# Mutating a minibinder against a bacterial Rieske domain

The target is a bacterial Rieske domain-containing protein, from a family known for carrying iron-sulfur clusters.

Target sequence: MGARCSAAAVRWDAGASADVPERGRLVVDAGETSVGIFRIDGALHAYENRCAHAGGPICQGLMVPRVVELLDERRAIIGSAFDETDLNIACPWHGAEYSIRTGRHAGKPAIALRRIPVEEVGGRIYVIA

Starting binder, 63 residues: DFRYYRIKFRRSKYLIEHYIGEDDEEAKRLLKRVEEALKKGDAKESERRIEEFWKYLYENYLQ

The predicted pose of the binder on its target:
């Protein structure tokens, strides 16, 4: 291991596939890393349960449809709607929102949650953390 | 960026409509304060009032 301070990633059994239904979530501990696992359109997405704003428990927040602003031809805002097919997770501490599919912050796309690799094999879910 | 604060204002209104309930007068008062800061174009105050709304939500509904 030389002088490195990093630890190798470990594959953790996070539970059954049925524990994360469509548009559902599961929060587990993968060693010292808290991980949120979400299912959107059949696919799993996993992130560290740590908000980029102040470190809050983002994965325990509210799953809410993405806000879409409606614009006219002159780019003036004429209203807003919700995209029910595109869910965000909103941090319970300060309401920072992130796309569940991408982990990117809704207002500042250079900011993102830490994505955690996730696998689904034989009806079980594994995270690599 | 005022787009971000407009999005958070609409989110806060959504939360009153779908989680908190329209009978919570304090939540509605806090939302109105967010709207006022947005209309004045005051970015720092908008952010502060959005955080006040979320603190109220967290303390009363999300713990």
């Amino acid at each position: 291991m030389g002088a490195r301070c990093s630890a190798a990633a470990v594959r953790w059994d996070a539970g059954a596939s049925a524990d994360v239904p469509e548009r559902g979530r599961l929060v587990v501990d993968a060693g010292e890393t808290s991980v949120g696992i979400f299912r959107i359109d059949g696919a799993l997405h996993a992130y560290e349960n740590r908000c980029a704003h102040a470190g809050g428990p983002i994965c325990q927040g509210l799953m809410v449809p993405r806000v879409v602003e409606l614009l006219d031809e002159r780019r003036a805002i004429i209203g807003s709607a919700f995209d029910e097919t595109d869910l965000n997770i909103a941090c319970p501490w300060h309401g920072a929102e992130y796309s569940i599919r991408t982990g990117r912050h809704a207002g500042k796309p250079a900011i993102a949650l830490r994505r955690i690799p996730v696998e689904e094999v034989g009806g079980r879910i594994y995270v690599i953390a | 960026d005022f787009r971000y604060y407009r999005i958070k204002f609409r989110r806060s209104k959504y939360l009153i409509e779908h989680y908190i309930g329209e009978d919570d007068e304090e939540a509605k008062r806090l939302l109105k304060r967010v709207e006022e800061a947005l209309k004045k174009g005051d970015a720092k105050e908008s952010e502060r009032r959005i955080e006040e709304f979320w603190k109220y939500l967290y303390e009363n509904y999300l713990q």

The target site spans strands bearing Leu62, Val64, Pro65, Val67, Glu69, Ser80, Phe82 and Glu97, and loops bearing Pro92, Trp93, His94, His105 and Gly107. The binder meets it with its first and third helices. All structures and binding effects described here, however believable, are computed rather than measured.

Each step mutates the binder and is compared with the working design, the best so far.

## Tyr4Ala/Arg11Ala

In the first helix, Tyr4 hydrogen-bonds to target His105 and lies against it and Gly107. Arg11 contacts target Val64, hydrogen-bonds to the Pro65 backbone and forms a salt bridge with Glu97. The double mutant ranks far worse, with no reliable binding pose. Alanine can make none of these polar bonds, though either loss could be responsible.

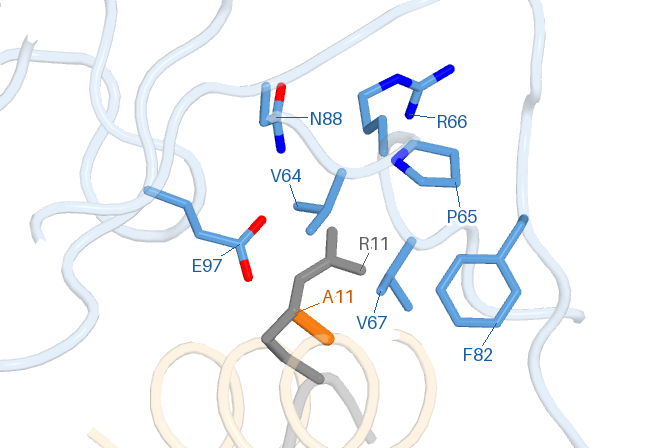
Arg11Ala near target Val64, Pro65 and Glu97, with the old side chain gray, the new one orange and target residues blue. Throughout, dashed lines are the polar contacts of just the one model drawn; the discussion ignores those that don't recur across predictions.

## Arg10Met/Tyr14Asn/Leu15Ile/Tyr58Trp

Arg10 lies along target Val67, Ser80 and Phe82, hydrogen-bonding to Ser80. Tyr14 covers target Val64, Pro65 and Phe82, Leu15 meets target Leu62, and third-helix Tyr58 meets target Pro92 and Trp93. Predicted affinity is much lower. Ile15 and Trp58 keep their partners, but Met10 loses the hydrogen bond and Asn14 reaches only Phe82. Uncovering this nonpolar patch may outweigh binder Tyr19's new contacts with target Met63 and Val64.

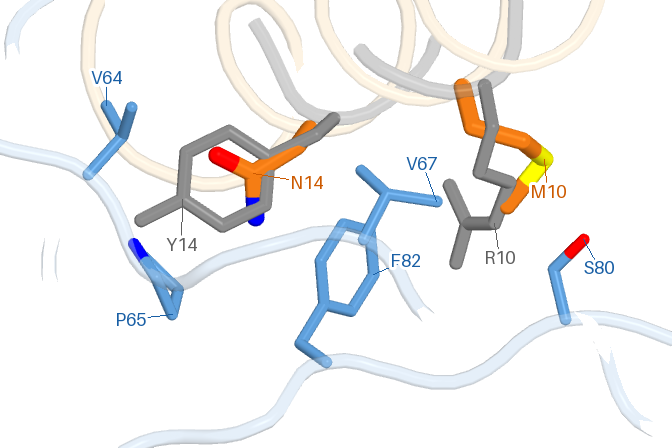
Arg10Met and Tyr14Asn beside target Val64, Pro65, Val67, Ser80 and Phe82.

## Lys8Arg/Tyr14Trp

Lys8 hydrogen-bonds to the backbone of target His94, while Tyr14 rests on the Val64, Pro65 and Phe82 patch. This variant ranks better and becomes the working design. Both new residues keep the same partners. Tryptophan's larger ring may cover the patch more fully, but its effect cannot be separated from that of Arg8.

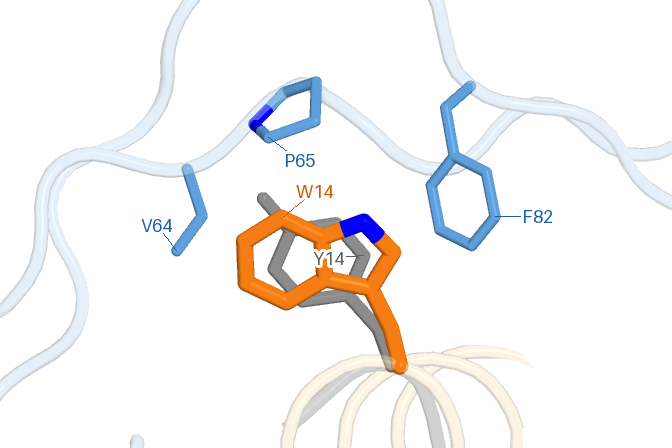
Tyr14Trp with target Val64, Pro65 and Phe82.

## Arg6Lys/Ile7Phe/Arg10Phe/Arg11Leu

Along the first helix, Arg6 pairs with target Glu69, Ile7 touches target Val67, and Arg10 and Arg11 bond to target Ser80, Pro65 and Glu97. The result ranks far worse. Phe7 additionally reaches target Glu69, Phe10 reaches Ala81 and Leu11 reaches Phe82, while Lys6 makes no lasting contact. The salt bridges and hydrogen bonds at these positions vanish, and the added packing apparently cannot replace them.

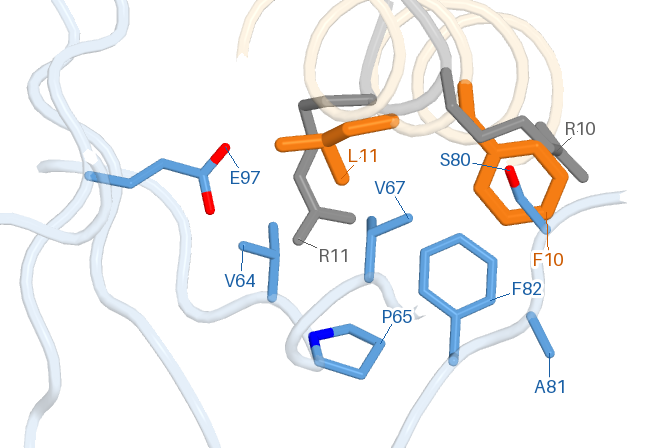
Arg11Leu and Arg10Phe among target Val64, Val67, Ser80, Phe82 and Glu97.

## Arg11Glu/Leu57Trp

Arg11 links the target's Pro65 backbone and Glu97, whereas third-helix Leu57 has no stable target contact. Predicted affinity is far lower, and the complex cannot be modelled with confidence. Glu11 would put a negative charge near Glu97, a likely penalty, although the bulk of Trp57 may also matter.

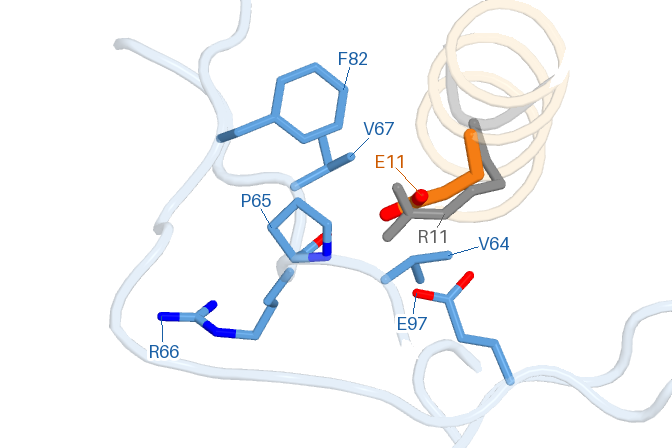
Arg11Glu near target Val64, Pro65 and Glu97.

## Arg11Tyr/Leu62Ile

Here Arg11, the partner of target Glu97, changes along with the binder's own Leu62, which touches target Leu62 and Pro92. The pair ranks much worse and yields no dependable pose. Tyrosine can donate a hydrogen bond but cannot form the salt bridge, making it a likelier cause than the conservative isoleucine.

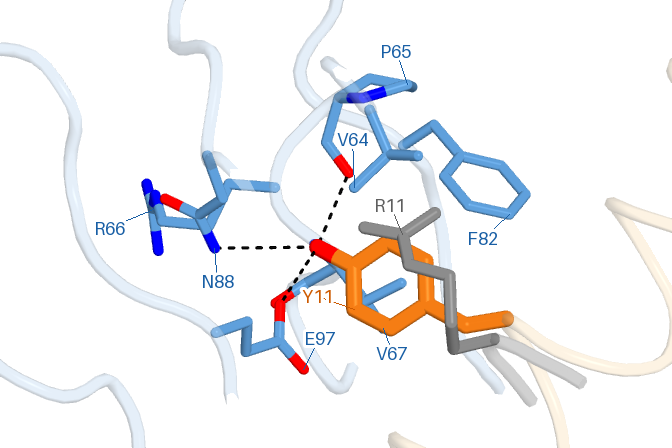
Arg11Tyr near target Val64, Pro65, Phe82 and Glu97.

## Tyr4Phe/Glu51Arg

Tyr4 sits against target His105 and Gly107, and third-helix Glu51 only grazes target His53 and His94. Predicted affinity is lower. Phe4 has no persistent target contact, while Arg51 stays as marginal as the glutamate. The tyrosine hydroxyl may help seat the ring, though the charge reversal could also contribute.

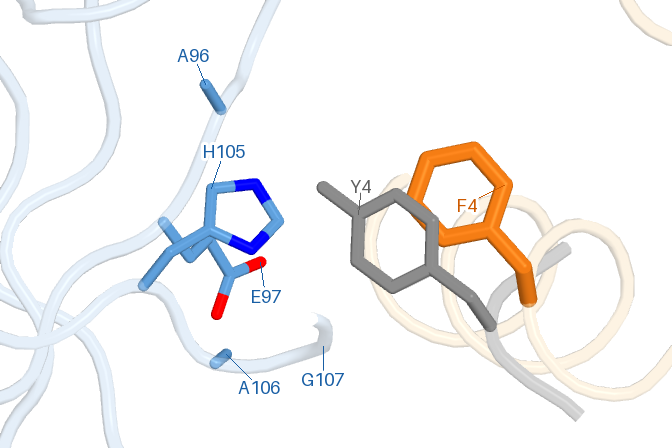
Tyr4Phe beside target Glu97, His105 and Gly107.

## Arg6Trp/Trp54Met

Arg6 forms a salt bridge with target Glu69, and third-helix Trp54 spreads over target Ala90, Pro92, His94 and Gly95. The mutant ranks far worse. Trp6 has no stable partner, and Met54 retains only His94 and Gly95. Binder Arg10 also loses target Val67, and Tyr58 loses Trp93. A slender methionine probably cannot fill the space of the broad ring, and the lost salt bridge may add to the cost.

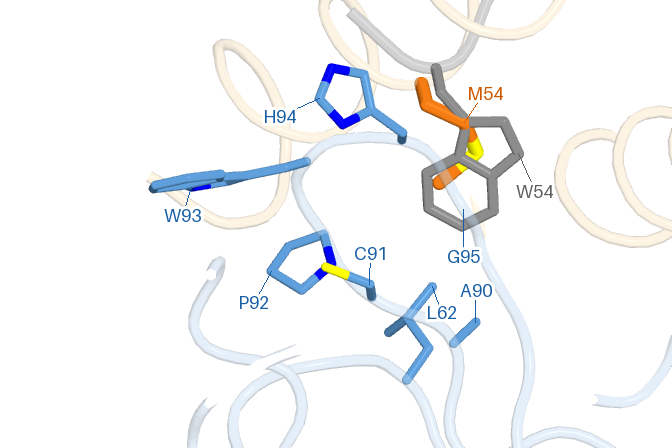
Arg6Trp's companion mutation, Trp54Met, with target Ala90, Pro92, His94 and Gly95.

## Glu51Ala/Tyr58Glu

Glu51 sits at the fringe of target His53 and His94, while Tyr58 leans on target Pro92 and Trp93. This combination ranks worse. Ala51 just brushes His94 and Glu58 scarcely meets either ring, though binder Tyr4 gains a hydrogen bond to the target Glu97 backbone. A carboxylate is probably a poor substitute for an aromatic face here.

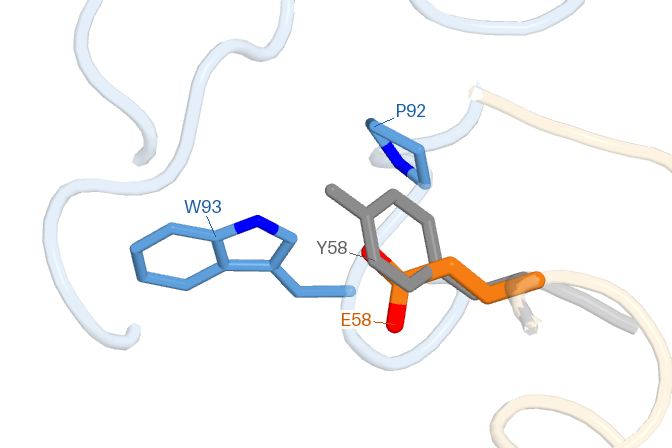
Tyr58Glu beside target Pro92 and Trp93.

## Arg3Ala/Arg10Tyr/Leu15Phe/Glu51Leu

In the working design, Arg3 pairs with target Glu69 and Arg10 bonds to target Ser80. Leu15 lightly touches target Leu62, as Glu51 does His53 and His94. Predicted affinity is essentially unchanged, so the working design stands. Ala3 loses the salt bridge, and Tyr10 gives up Phe82 and hydrogen-bonds to Glu69 instead of Ser80. Phe15 and Leu51 settle more firmly against target Leu62 and His94, respectively. Gains and losses plausibly cancel.

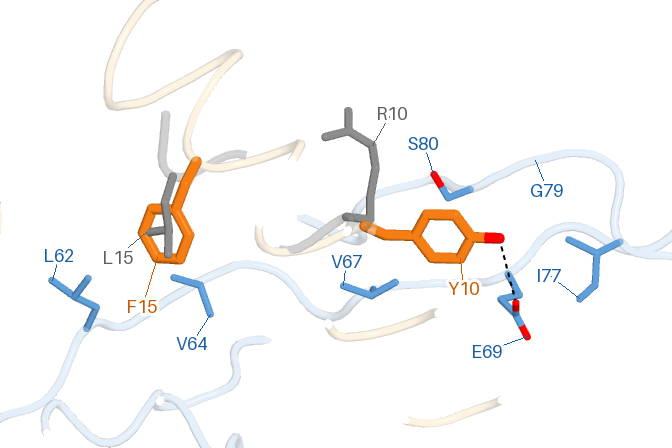
Arg10Tyr and Leu15Phe with target Leu62, Val67, Glu69 and Ser80.

## Arg3Lys/Tyr4Glu/Arg10Lys/Leu15Arg

These first-helix residues face target Glu69 (Arg3), His105 and Gly107 (Tyr4), Val67, Ser80 and Phe82 (Arg10) and, faintly, Leu62 (Leu15). The variant ranks far worse, and its placement on the target is uncertain. The lysines preserve charge, so suspicion falls more on losing the Tyr4 ring and putting a charge near target Leu62.

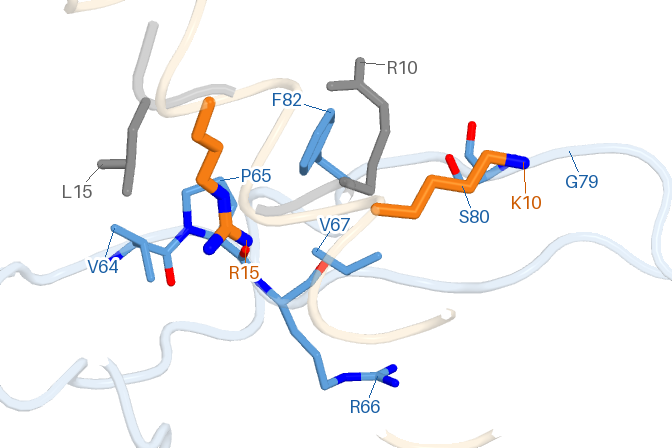
Leu15Arg and Arg10Lys, laid onto the earlier design's pose, near target Val64, Val67, Ser80 and Phe82.

## Arg10Glu/Leu57Phe

Arg10 contacts target Val67 and Phe82 and bonds to Ser80, while Leu57 makes no regular contact. Predicted affinity is higher, and both mutations are carried forward. Glu10 gives up Phe82 but keeps Val67 and the Ser80 hydrogen bond, so that bond needs no positive charge. Phe57 reaches target Leu62, and binder Tyr4 and Trp54 gain hydrogen bonds to the backbones of target Glu97 and Cys91. These additions may outweigh the contacts lost by binder Tyr58 and Leu62.

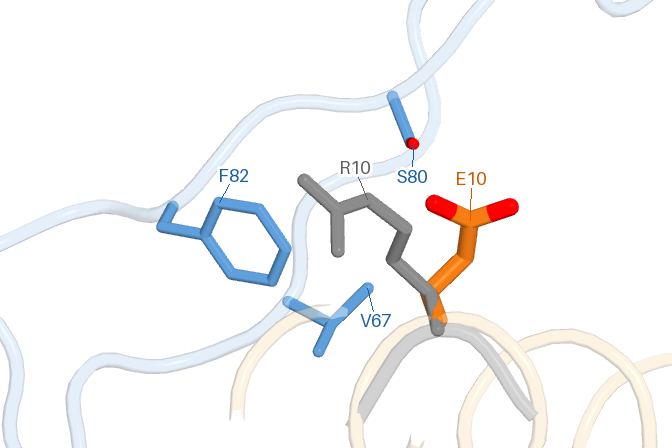
Arg10Glu with target Val67, Ser80 and Phe82.

## Arg11Trp/Tyr58Leu

Arg11 still engages target Val64, Pro65 and Glu97, and Tyr58 now touches only target Pro92. Replacing both ranks far worse, leaving no trustworthy pose. Tryptophan offers bulk but no charge to complement Glu97, and losing the Tyr58 ring may compound the problem.

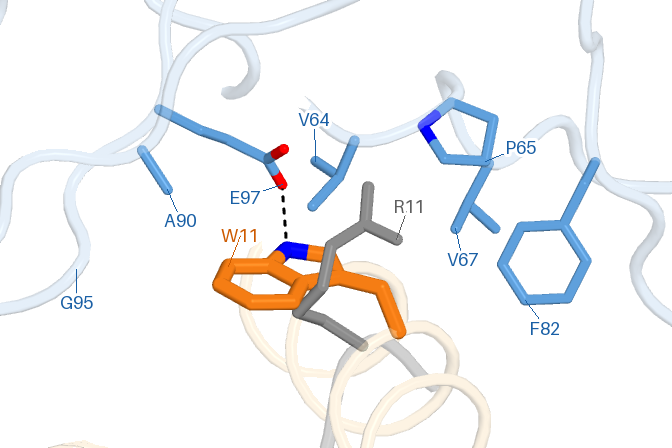
Arg11Trp near target Val64, Pro65, Phe82 and Glu97.

## Arg3His/Glu10Gln

Arg3 pairs with target Glu69 and hydrogen-bonds to the target Ala106 backbone, while Glu10 contacts target Val67 and Ser80. The variant ranks about level and is not adopted. His3 hydrogen-bonds to Glu69, and Gln10 keeps the Ser80 bond while reaching Phe82. Neutral polar groups appear adequate at these two positions.

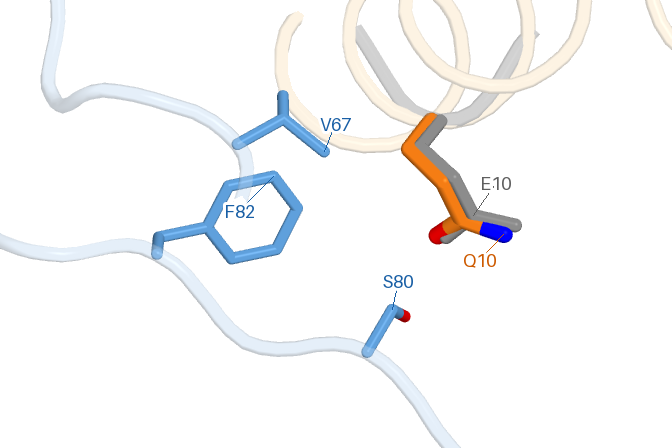
Glu10Gln with target Val67, Ser80 and Phe82.

## Arg11Asp/Glu51Asn

Arg11 bonds to target Pro65 and Glu97, and Glu51 now rests against target His94. Predicted affinity is much lower, and no convincing pose emerges. Aspartate is short, cannot donate the backbone hydrogen bond and shares Glu97's charge, which probably matters more than Asn51.

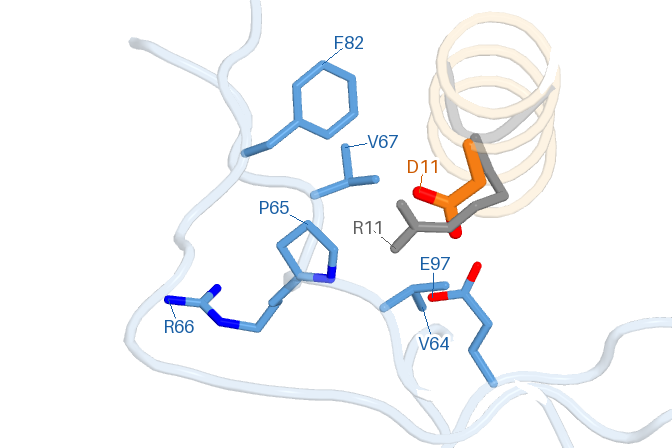
Arg11Asp, laid onto the earlier design's pose, near target Val64, Pro65 and Glu97.

## Phe2Leu/Phe9Tyr/Lys28Arg/Glu51Ile

Phe2 and Phe9 in the first helix and Lys28 in the second have no sustained target contact, while Glu51 abuts target His94. The variant ranks better and becomes the working design. Leu2, Tyr9 and Arg28 stay off the interface, Ile51 keeps His94, and binder Trp54 gains target Leu62. Isoleucine may suit the histidine ring, but the contacts do not establish which mutation helps.

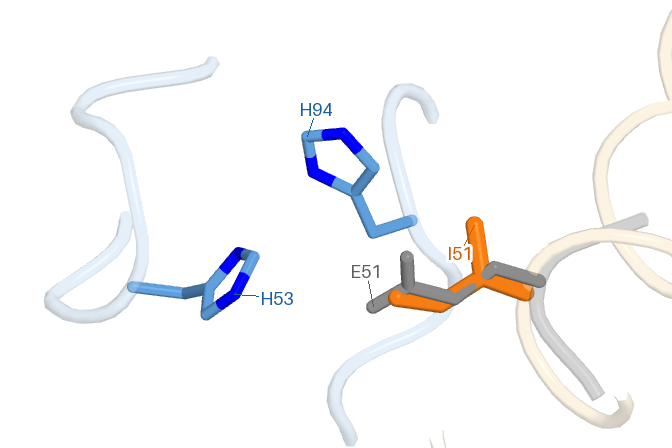
Glu51Ile beside target His53 and His94.

## The resulting design

The best design carries Phe2Leu/Lys8Arg/Phe9Tyr/Arg10Glu/Tyr14Trp/Lys28Arg/Glu51Ile/Leu57Phe. It ranks far better than the start, and its interface is predicted with confidence.

Final sequence: DLRYYRIRYERSKWLIEHYIGEDDEEARRLLKRVEEALKKGDAKESERRIIEFWKYFYENYLQ

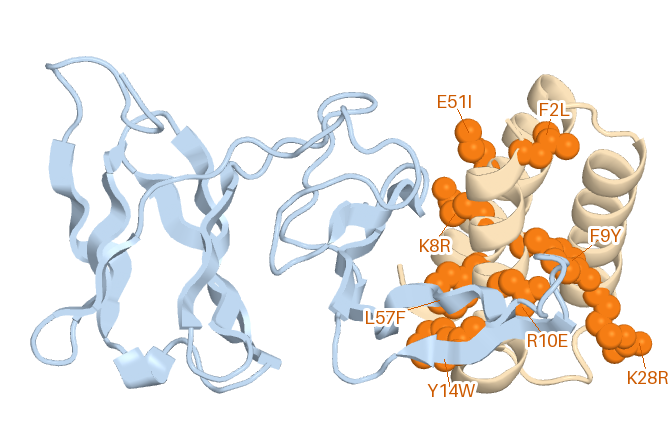
The final complex, with the target pale blue, the binder pale orange and side chains that differ from the start as orange spheres.

## What the target wants

The predictions most consistently favor arginine at binder position 11, joining the target's Pro65 backbone and Glu97. Every variant lacking it ranks far worse, though each carries other mutations too.

They also favor broad aromatic residues: Trp14 over target Val64, Pro65 and Phe82, Trp54 across the Ala90 to Gly95 stretch, Tyr4 at His105 and Tyr58 at Pro92. Nonpolar Ile51 and Phe57 suit target His94 and Leu62, respectively. Binder Arg6 pairs with target Glu69, and Arg8 bonds to the target backbone at His94 and Gly95. Positions 3 and 10 are more tolerant, with position 10 accepting hydrogen-bonding side chains of either charge or none.

The predictions argue against acidic, small or nonpolar residues at position 11, shrinking the rings at 14 and 54, acidic residues at 4 and 58, and trading the first helix's polar bonds for hydrophobic bulk.